Nanobody mutations against a RelE/ParE family toxin

The starting design is a nanobody that sits across helices and strands of its target, a type II toxin-antitoxin system RelE/ParE family toxin from the PVC group. A structure prediction model produced every structure and binding outcome here, so none is a measurement.

Target sequence: MTRLFLTRRATLDLIEIEDYSTETWGKQTAEAYIGKFETAFGLLRESPDLLRRVPEFSPHLYFYRVGQHWVIACRTDEATFVLTICHGSMDLPSRVAELEPLLMQEVEILASRLRKG

Starting nanobody sequence: QVQLQESGGGLVQAGGSLRLSCAASGRIFFIYEIGWFRQAPGKEREFVATVEWEDGSTVYADFVKGRFTLSRDNAKNMVYLQMNSLKPEDTAVYYCGALLYLSATYKPSDYLYWGQGTQVTVSS

Co-folded model of the target and the binder:
């Protein structure tokens, strides 16, 4: 089982998704929707190969669809890192190009912490 | 969302001991670490100790090393801070905080959910 971690941005994205879903569809629907991410992260820890490259979105990153969102991740020797969670209506190539350099710098720091600890 | 509830604070004489508890509930699947912080009047909230939820790894601030012991009971979703050899400078409100992502720092701004705090007062 591969360890799976969220970055700070990915966690904030998930919180924003829950807040939006609660305001739009109510608490019960939002809780069920967030439950889909819990299930997905459990599956990705057990089977990281469920993550797929989508060259149209990024040549380097991995993707997994959950409901109306894409889970965007990188895989390292130490762990799978969920970098961000984006709505399917976004211009994902542009969004990824904007964020990837900063997110990968963060991952390098986090991976180093995992080797040390 | 995660809910945290501290308990176990109180008044104790210098050299005494207290055991603080933090009960976690809600979306606990997403918790990576539970940490203890403290805040004295007029000061910033400062890191005390943290424990990784799954593997039990602990990190302590230098000022509490050897005096405080952090432990967890994942079956009860509880984290405990055993505080021994208490000093008047340990007087503060103690908070538990939940970290839902891997972080390289132990800053209060990294912790997204907090309990309401429990007062620890150490008299000389």

Residues are numbered sequentially along each chain, without an antibody numbering scheme. The binder's CDR1 lies against the target helix bearing Ile34, Glu38 and Phe41, while CDR2 forms salt bridges to target Arg3 and Arg45. CDR3 follows the target from Phe5 to Thr11 and also reaches the helix bearing Leu110, Arg113 and Leu114. Each mutant is made from the best design so far and compared with it.

1. Binder Tyr32, in CDR1, rests against target Phe5. What does Tyr32Asn do? The mutant comes out ahead in the prediction and becomes the best design so far. Asparagine still touches Phe5, so an aromatic ring seems unnecessary here, though the contacts do not explain the gain.

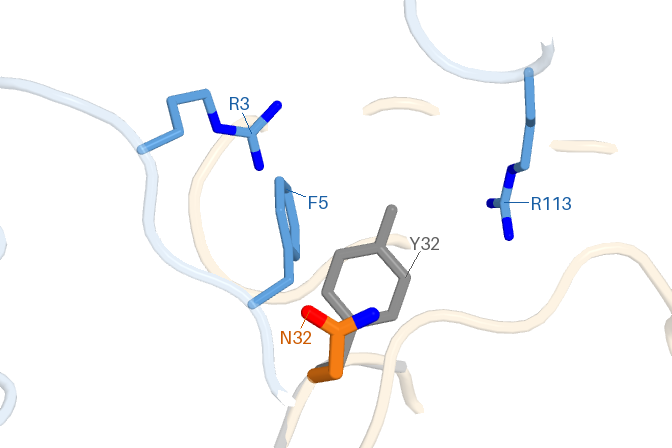
Tyr32Asn beside target Arg3, Phe5 and Arg113, with the old side chain gray, the new one orange and target residues blue. In every panel, a dashed line is a polar contact in that particular model; some don't hold up in repeat predictions, and the text doesn't count them.

2. Leu102, in CDR3, nestles among target Phe5, Phe81, Leu110 and Leu114, and its backbone hydrogen-bonds to that of Leu6. How does Leu102Arg fare? It is predicted to bind far more weakly, and leucine stays. The mutant cannot be placed reliably on the target, probably because a long, charged side chain is ill suited to this hydrophobic pocket.

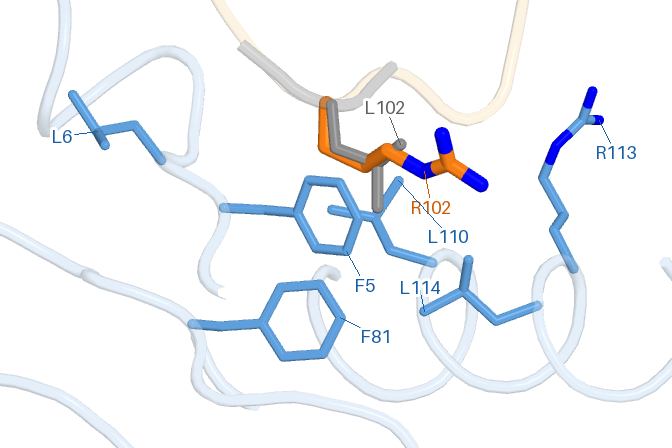
Leu102Arg with target Phe5, Phe81, Leu110 and Leu114.

3. Asp110, in CDR3, makes no lasting contact with the target. Does Asp110Thr matter? The prediction is essentially unchanged, and the mutation is not kept. Threonine finds no stable partner either, suggesting that this position contributes little.

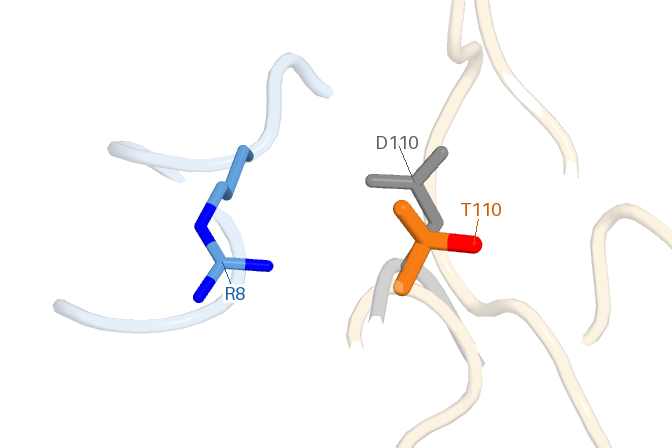
Asp110Thr near target Arg8.

4. Asp55, in CDR2, forms a salt bridge with target Arg3. Tyr101, in CDR3, lies along target Leu6, Thr7, Arg8 and Thr11 and hydrogen-bonds to Arg8. What follows from Asp55Tyr with Tyr101His? The pair comes out behind in the prediction and is dropped. Tyr55 touches Arg3 and Phe5 and bonds to the Leu4 backbone, but the salt bridge is gone, while His101 loses Thr11 and the Arg8 hydrogen bond. Binder Glu52 also parts from Arg3, and binder Arg27 from target Glu31. Either mutation could be responsible.

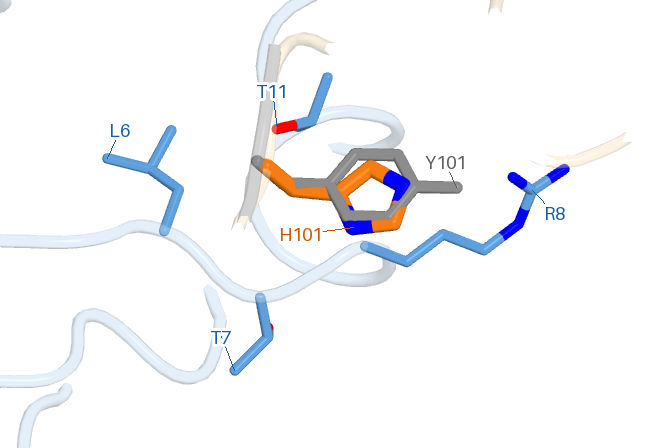
Tyr101His with target Leu6, Thr7, Arg8 and Thr11.

5. Phe29, in CDR1, now leans on target Glu38. What happens with Phe29Ile? Predicted binding is much weaker, so phenylalanine remains. Isoleucine touches the same glutamate, and the contacts offer no explanation for so large a drop.

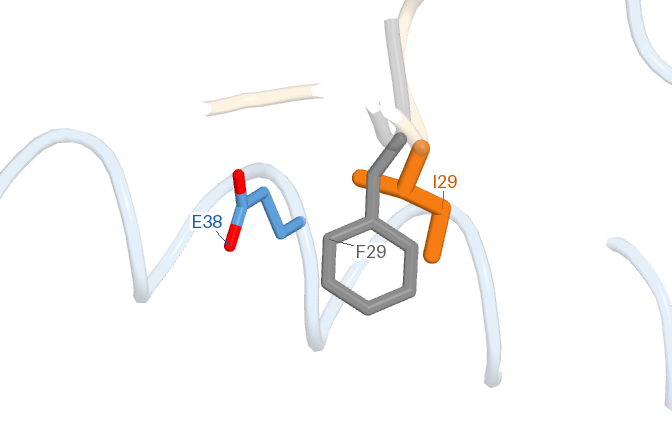
Phe29Ile beside target Glu38.

6. Arg27, in CDR1, touches target Glu31 and Ile34 and hydrogen-bonds to the Glu31 backbone. Tyr106, in CDR3, hydrogen-bonds to target Arg113. Where does Arg27Lys with Tyr106Thr land? It comes out about level in the prediction and is not adopted. Lys27 keeps only Ile34, Thr106 has no steady partner, and binder Tyr101 slips off target Leu6. The lost hydrogen bonds appear dispensable, although the two mutations could offset each other.

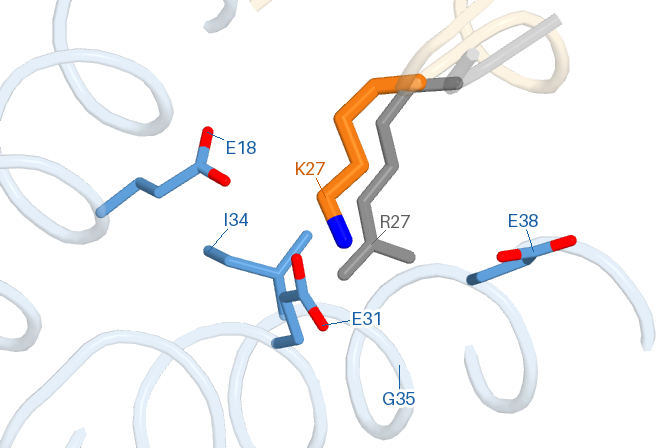
Arg27Lys with target Glu31, Ile34 and Glu38.

7. Phe29 rests against target Glu38, and Glu52, in CDR2, forms a salt bridge with target Arg3. What is the effect of Phe29Ser with Glu52Asp? This mutant is predicted to bind more tightly, and both mutations carry forward. Ser29 adds a hydrogen bond to Glu38, Asp52 keeps the salt bridge, and binder Glu54 settles against Arg3. Binder Arg27 lies less closely against target Glu31, and binder Leu100 loses its backbone bond to target Thr11. A small polar residue may suit the charged Glu38, but neither mutation can be credited alone.

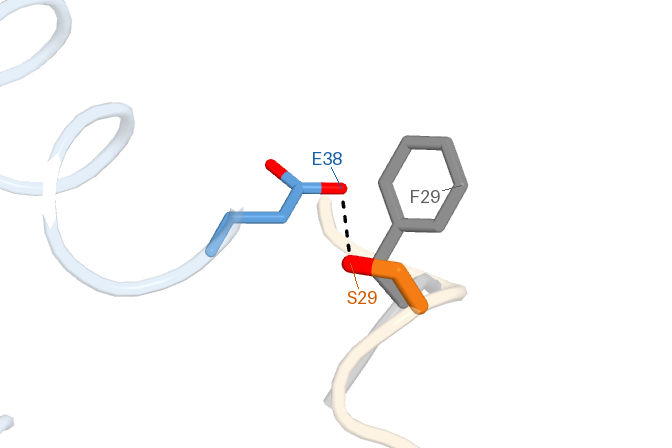
Phe29Ser beside target Glu38.

8. Leu102 occupies the pocket of target Phe5, Phe81, Leu110 and Leu114. How does Leu102Thr compare? It falls far behind in the prediction and is discarded. Threonine keeps Phe5, Leu110 and the backbone bond to Leu6 but no longer reaches Phe81 or Leu114, and binder Tyr106 eases away from target Arg113. Together with the arginine result, this suggests that the pocket needs a sizeable nonpolar side chain.

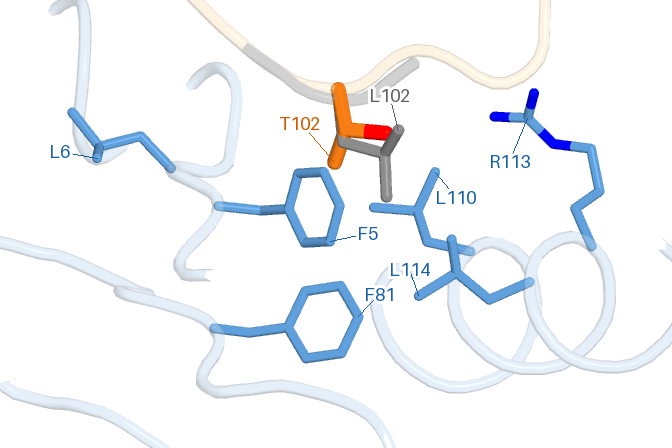
Leu102Thr with target Phe5, Phe81, Leu110 and Leu114.

9. Tyr101 spans target Leu6, Thr7, Arg8 and Thr11, while binder Tyr113, in CDR3, only grazes target Ile15. What comes of Tyr101His with Tyr113Phe? Weaker binding is predicted, and neither is kept. Phe113 sits against Ile15, binder Ser109 and Asp110 engage target Arg8, and binder Leu112 meets target Thr11. However, His101 again loses Thr11 and the Arg8 hydrogen bond, and binder Tyr106 loosens against target Arg113. Histidine, shared with mutant 4, is the likelier cause, though it is never tested alone.

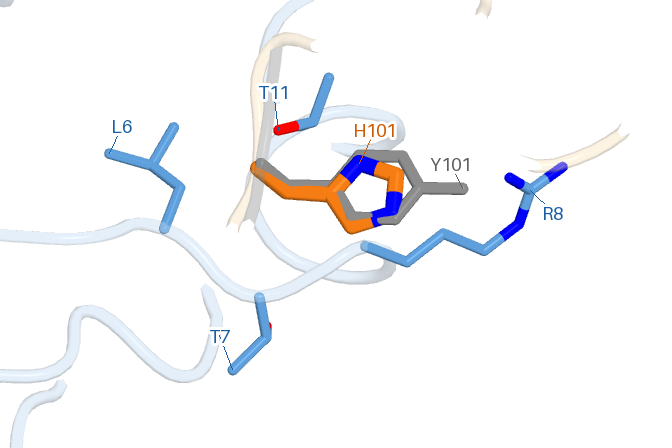
Tyr101His with target Leu6, Thr7, Arg8 and Thr11.

10. Binder Tyr113 just brushes target Ile15. What does Tyr113Arg bring? It comes out ahead in the prediction and becomes the best design so far. Arginine hardly touches Ile15 either, but binder Leu100 regains its backbone hydrogen bond to target Thr11. The benefit may be indirect, through the way CDR3 sits.

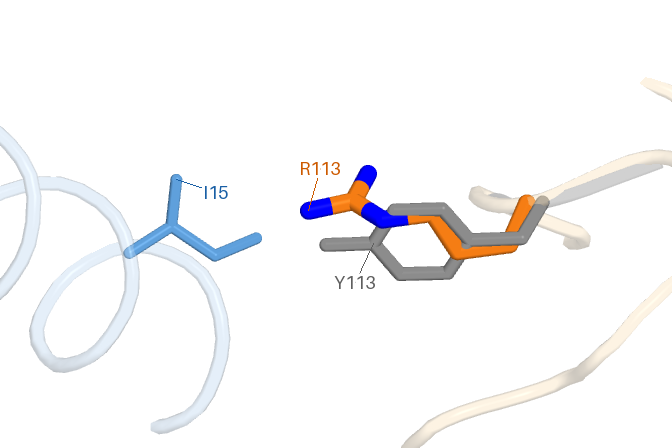
Tyr113Arg near target Ile15.

11. Binder Asp52 pairs with target Arg3 in a salt bridge. What about Asp52Trp? Predicted binding hardly moves, and aspartate stays. Tryptophan instead meets target Phe5, Arg113 and Leu114, while binder Asp55 loses its bridge to Arg3 and binder Leu100 its close fit against target Thr11. The new packing may roughly repay those losses.

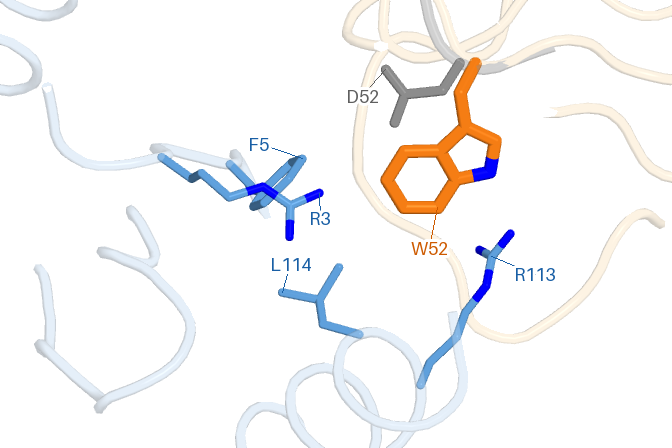
Asp52Trp with target Arg3, Phe5, Arg113 and Leu114.

12. Binder Tyr101 covers target Leu6, Thr7, Arg8 and Thr11 and hydrogen-bonds to Arg8. How does Tyr101Ala do? The mutant is predicted to bind much more weakly and is set aside. Alanine reaches only Thr7, and binder Leu100 loses its bond to Thr11, although binder Phe30 gains target Leu14. A methyl group probably cannot replace the ring's broad contact.

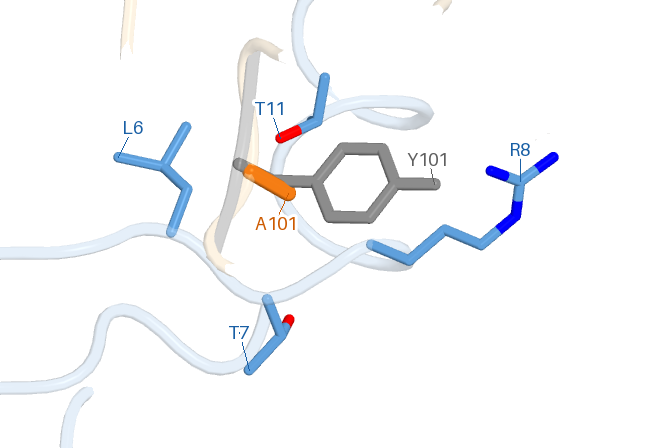
Tyr101Ala with target Leu6, Thr7, Arg8 and Thr11.

13. With Tyr101 still lying along that stretch, what does Tyr101Thr do? It ends up far behind in the prediction, so tyrosine stays. Threonine only hydrogen-bonds to the target Leu6 backbone. Binder Leu112 gains target Thr11, but Leu100 loses its bond there, and Leu102 loses both target Phe81 and its backbone bond to Leu6. A hydroxyl alone seems insufficient, and the tyrosine ring may also hold its neighbours in place.

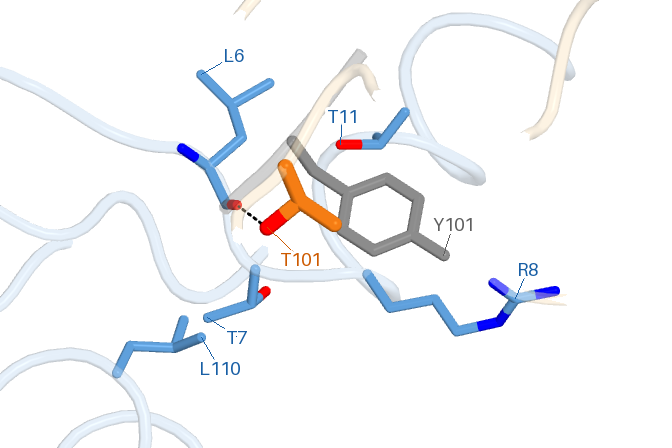
Tyr101Thr with target Leu6, Thr7, Arg8 and Thr11.

14. Leu100, in CDR3, rests against target Thr11 and hydrogen-bonds to it through its own backbone. What results from Leu100Val? The prediction puts it far behind, and leucine is retained. Valine keeps the hydrogen bond but loses the packing, while binder Phe30 gains target Leu14. Mutant 11 loses that packing without net cost, so valine's branching next to the backbone may also disturb the loop.

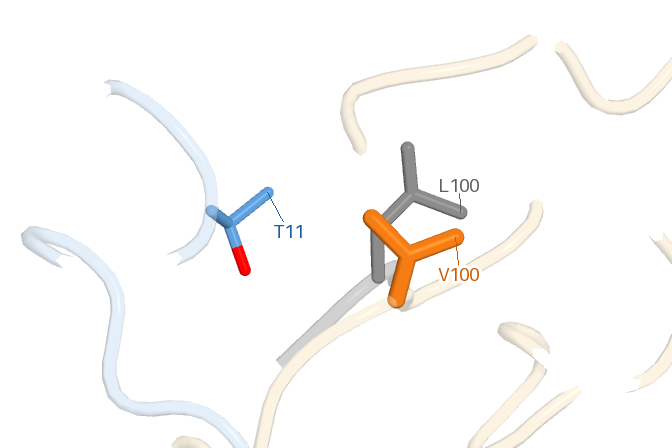
Leu100Val beside target Thr11.

15. Binder Ser29 touches and hydrogen-bonds to target Glu38. What changes with Ser29Gly? The two designs are about even in the prediction, and serine stays. Glycine scarcely reaches Glu38, which suggests that the serine hydrogen bond adds little.

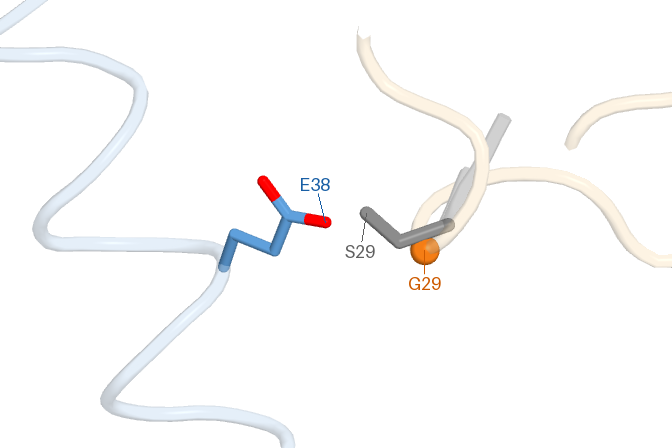
Ser29Gly beside target Glu38.

16. Ser103, in CDR3, hydrogen-bonds through its backbone to target Arg113. How does Ser103Tyr turn out? Much weaker binding is predicted, and the mutation is left out. Tyrosine lies against Arg113 and bonds to that residue's backbone instead. These contacts do not explain the loss, though the bulky ring may crowd the loop against the helix.

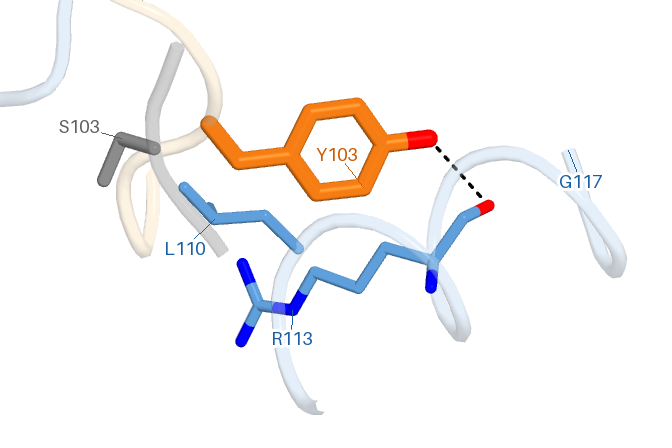
Ser103Tyr with target Leu110, Arg113 and Gly117.

The overall best design is mutant 10, which carries Phe29Ser, Tyr32Asn, Glu52Asp and Tyr113Arg. It comes out far ahead of the starting design in the prediction, with a confidently modelled interface.

Final nanobody sequence: QVQLQESGGGLVQAGGSLRLSCAASGRISFINEIGWFRQAPGKEREFVATVDWEDGSTVYADFVKGRFTLSRDNAKNMVYLQMNSLKPEDTAVYYCGALLYLSATYKPSDYLRWGQGTQVTVSS

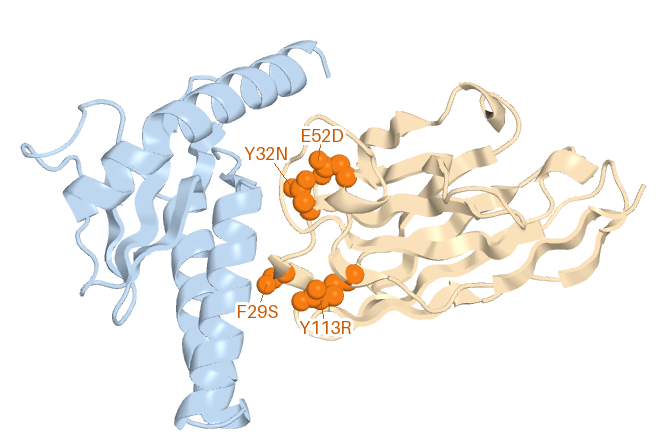
The whole final complex, with the target pale blue, the binder pale orange and side chains that differ from the start as orange spheres.

For this target, the predictions favor an interface carried by binder positions 100 to 103. They prefer leucine at 100 against target Thr11, tyrosine at 101 across target Leu6 to Thr11, leucine at 102 in the hydrophobic pocket, and a small serine at 103 beside target Arg113. Around this core, binder Phe30 covers target Ile34, Glu38 and Phe41, binder Glu33 pairs with target Arg113, and acidic CDR2 residues gather at target Arg3, though position 52 also accepts tryptophan. Serine or glycine at binder position 29, asparagine at 32 and arginine at 113 are favored too. The changes to avoid, as modelled, are shorter side chains at 100 to 102, a charge in the pocket, a bulky ring at 103 and isoleucine at 29.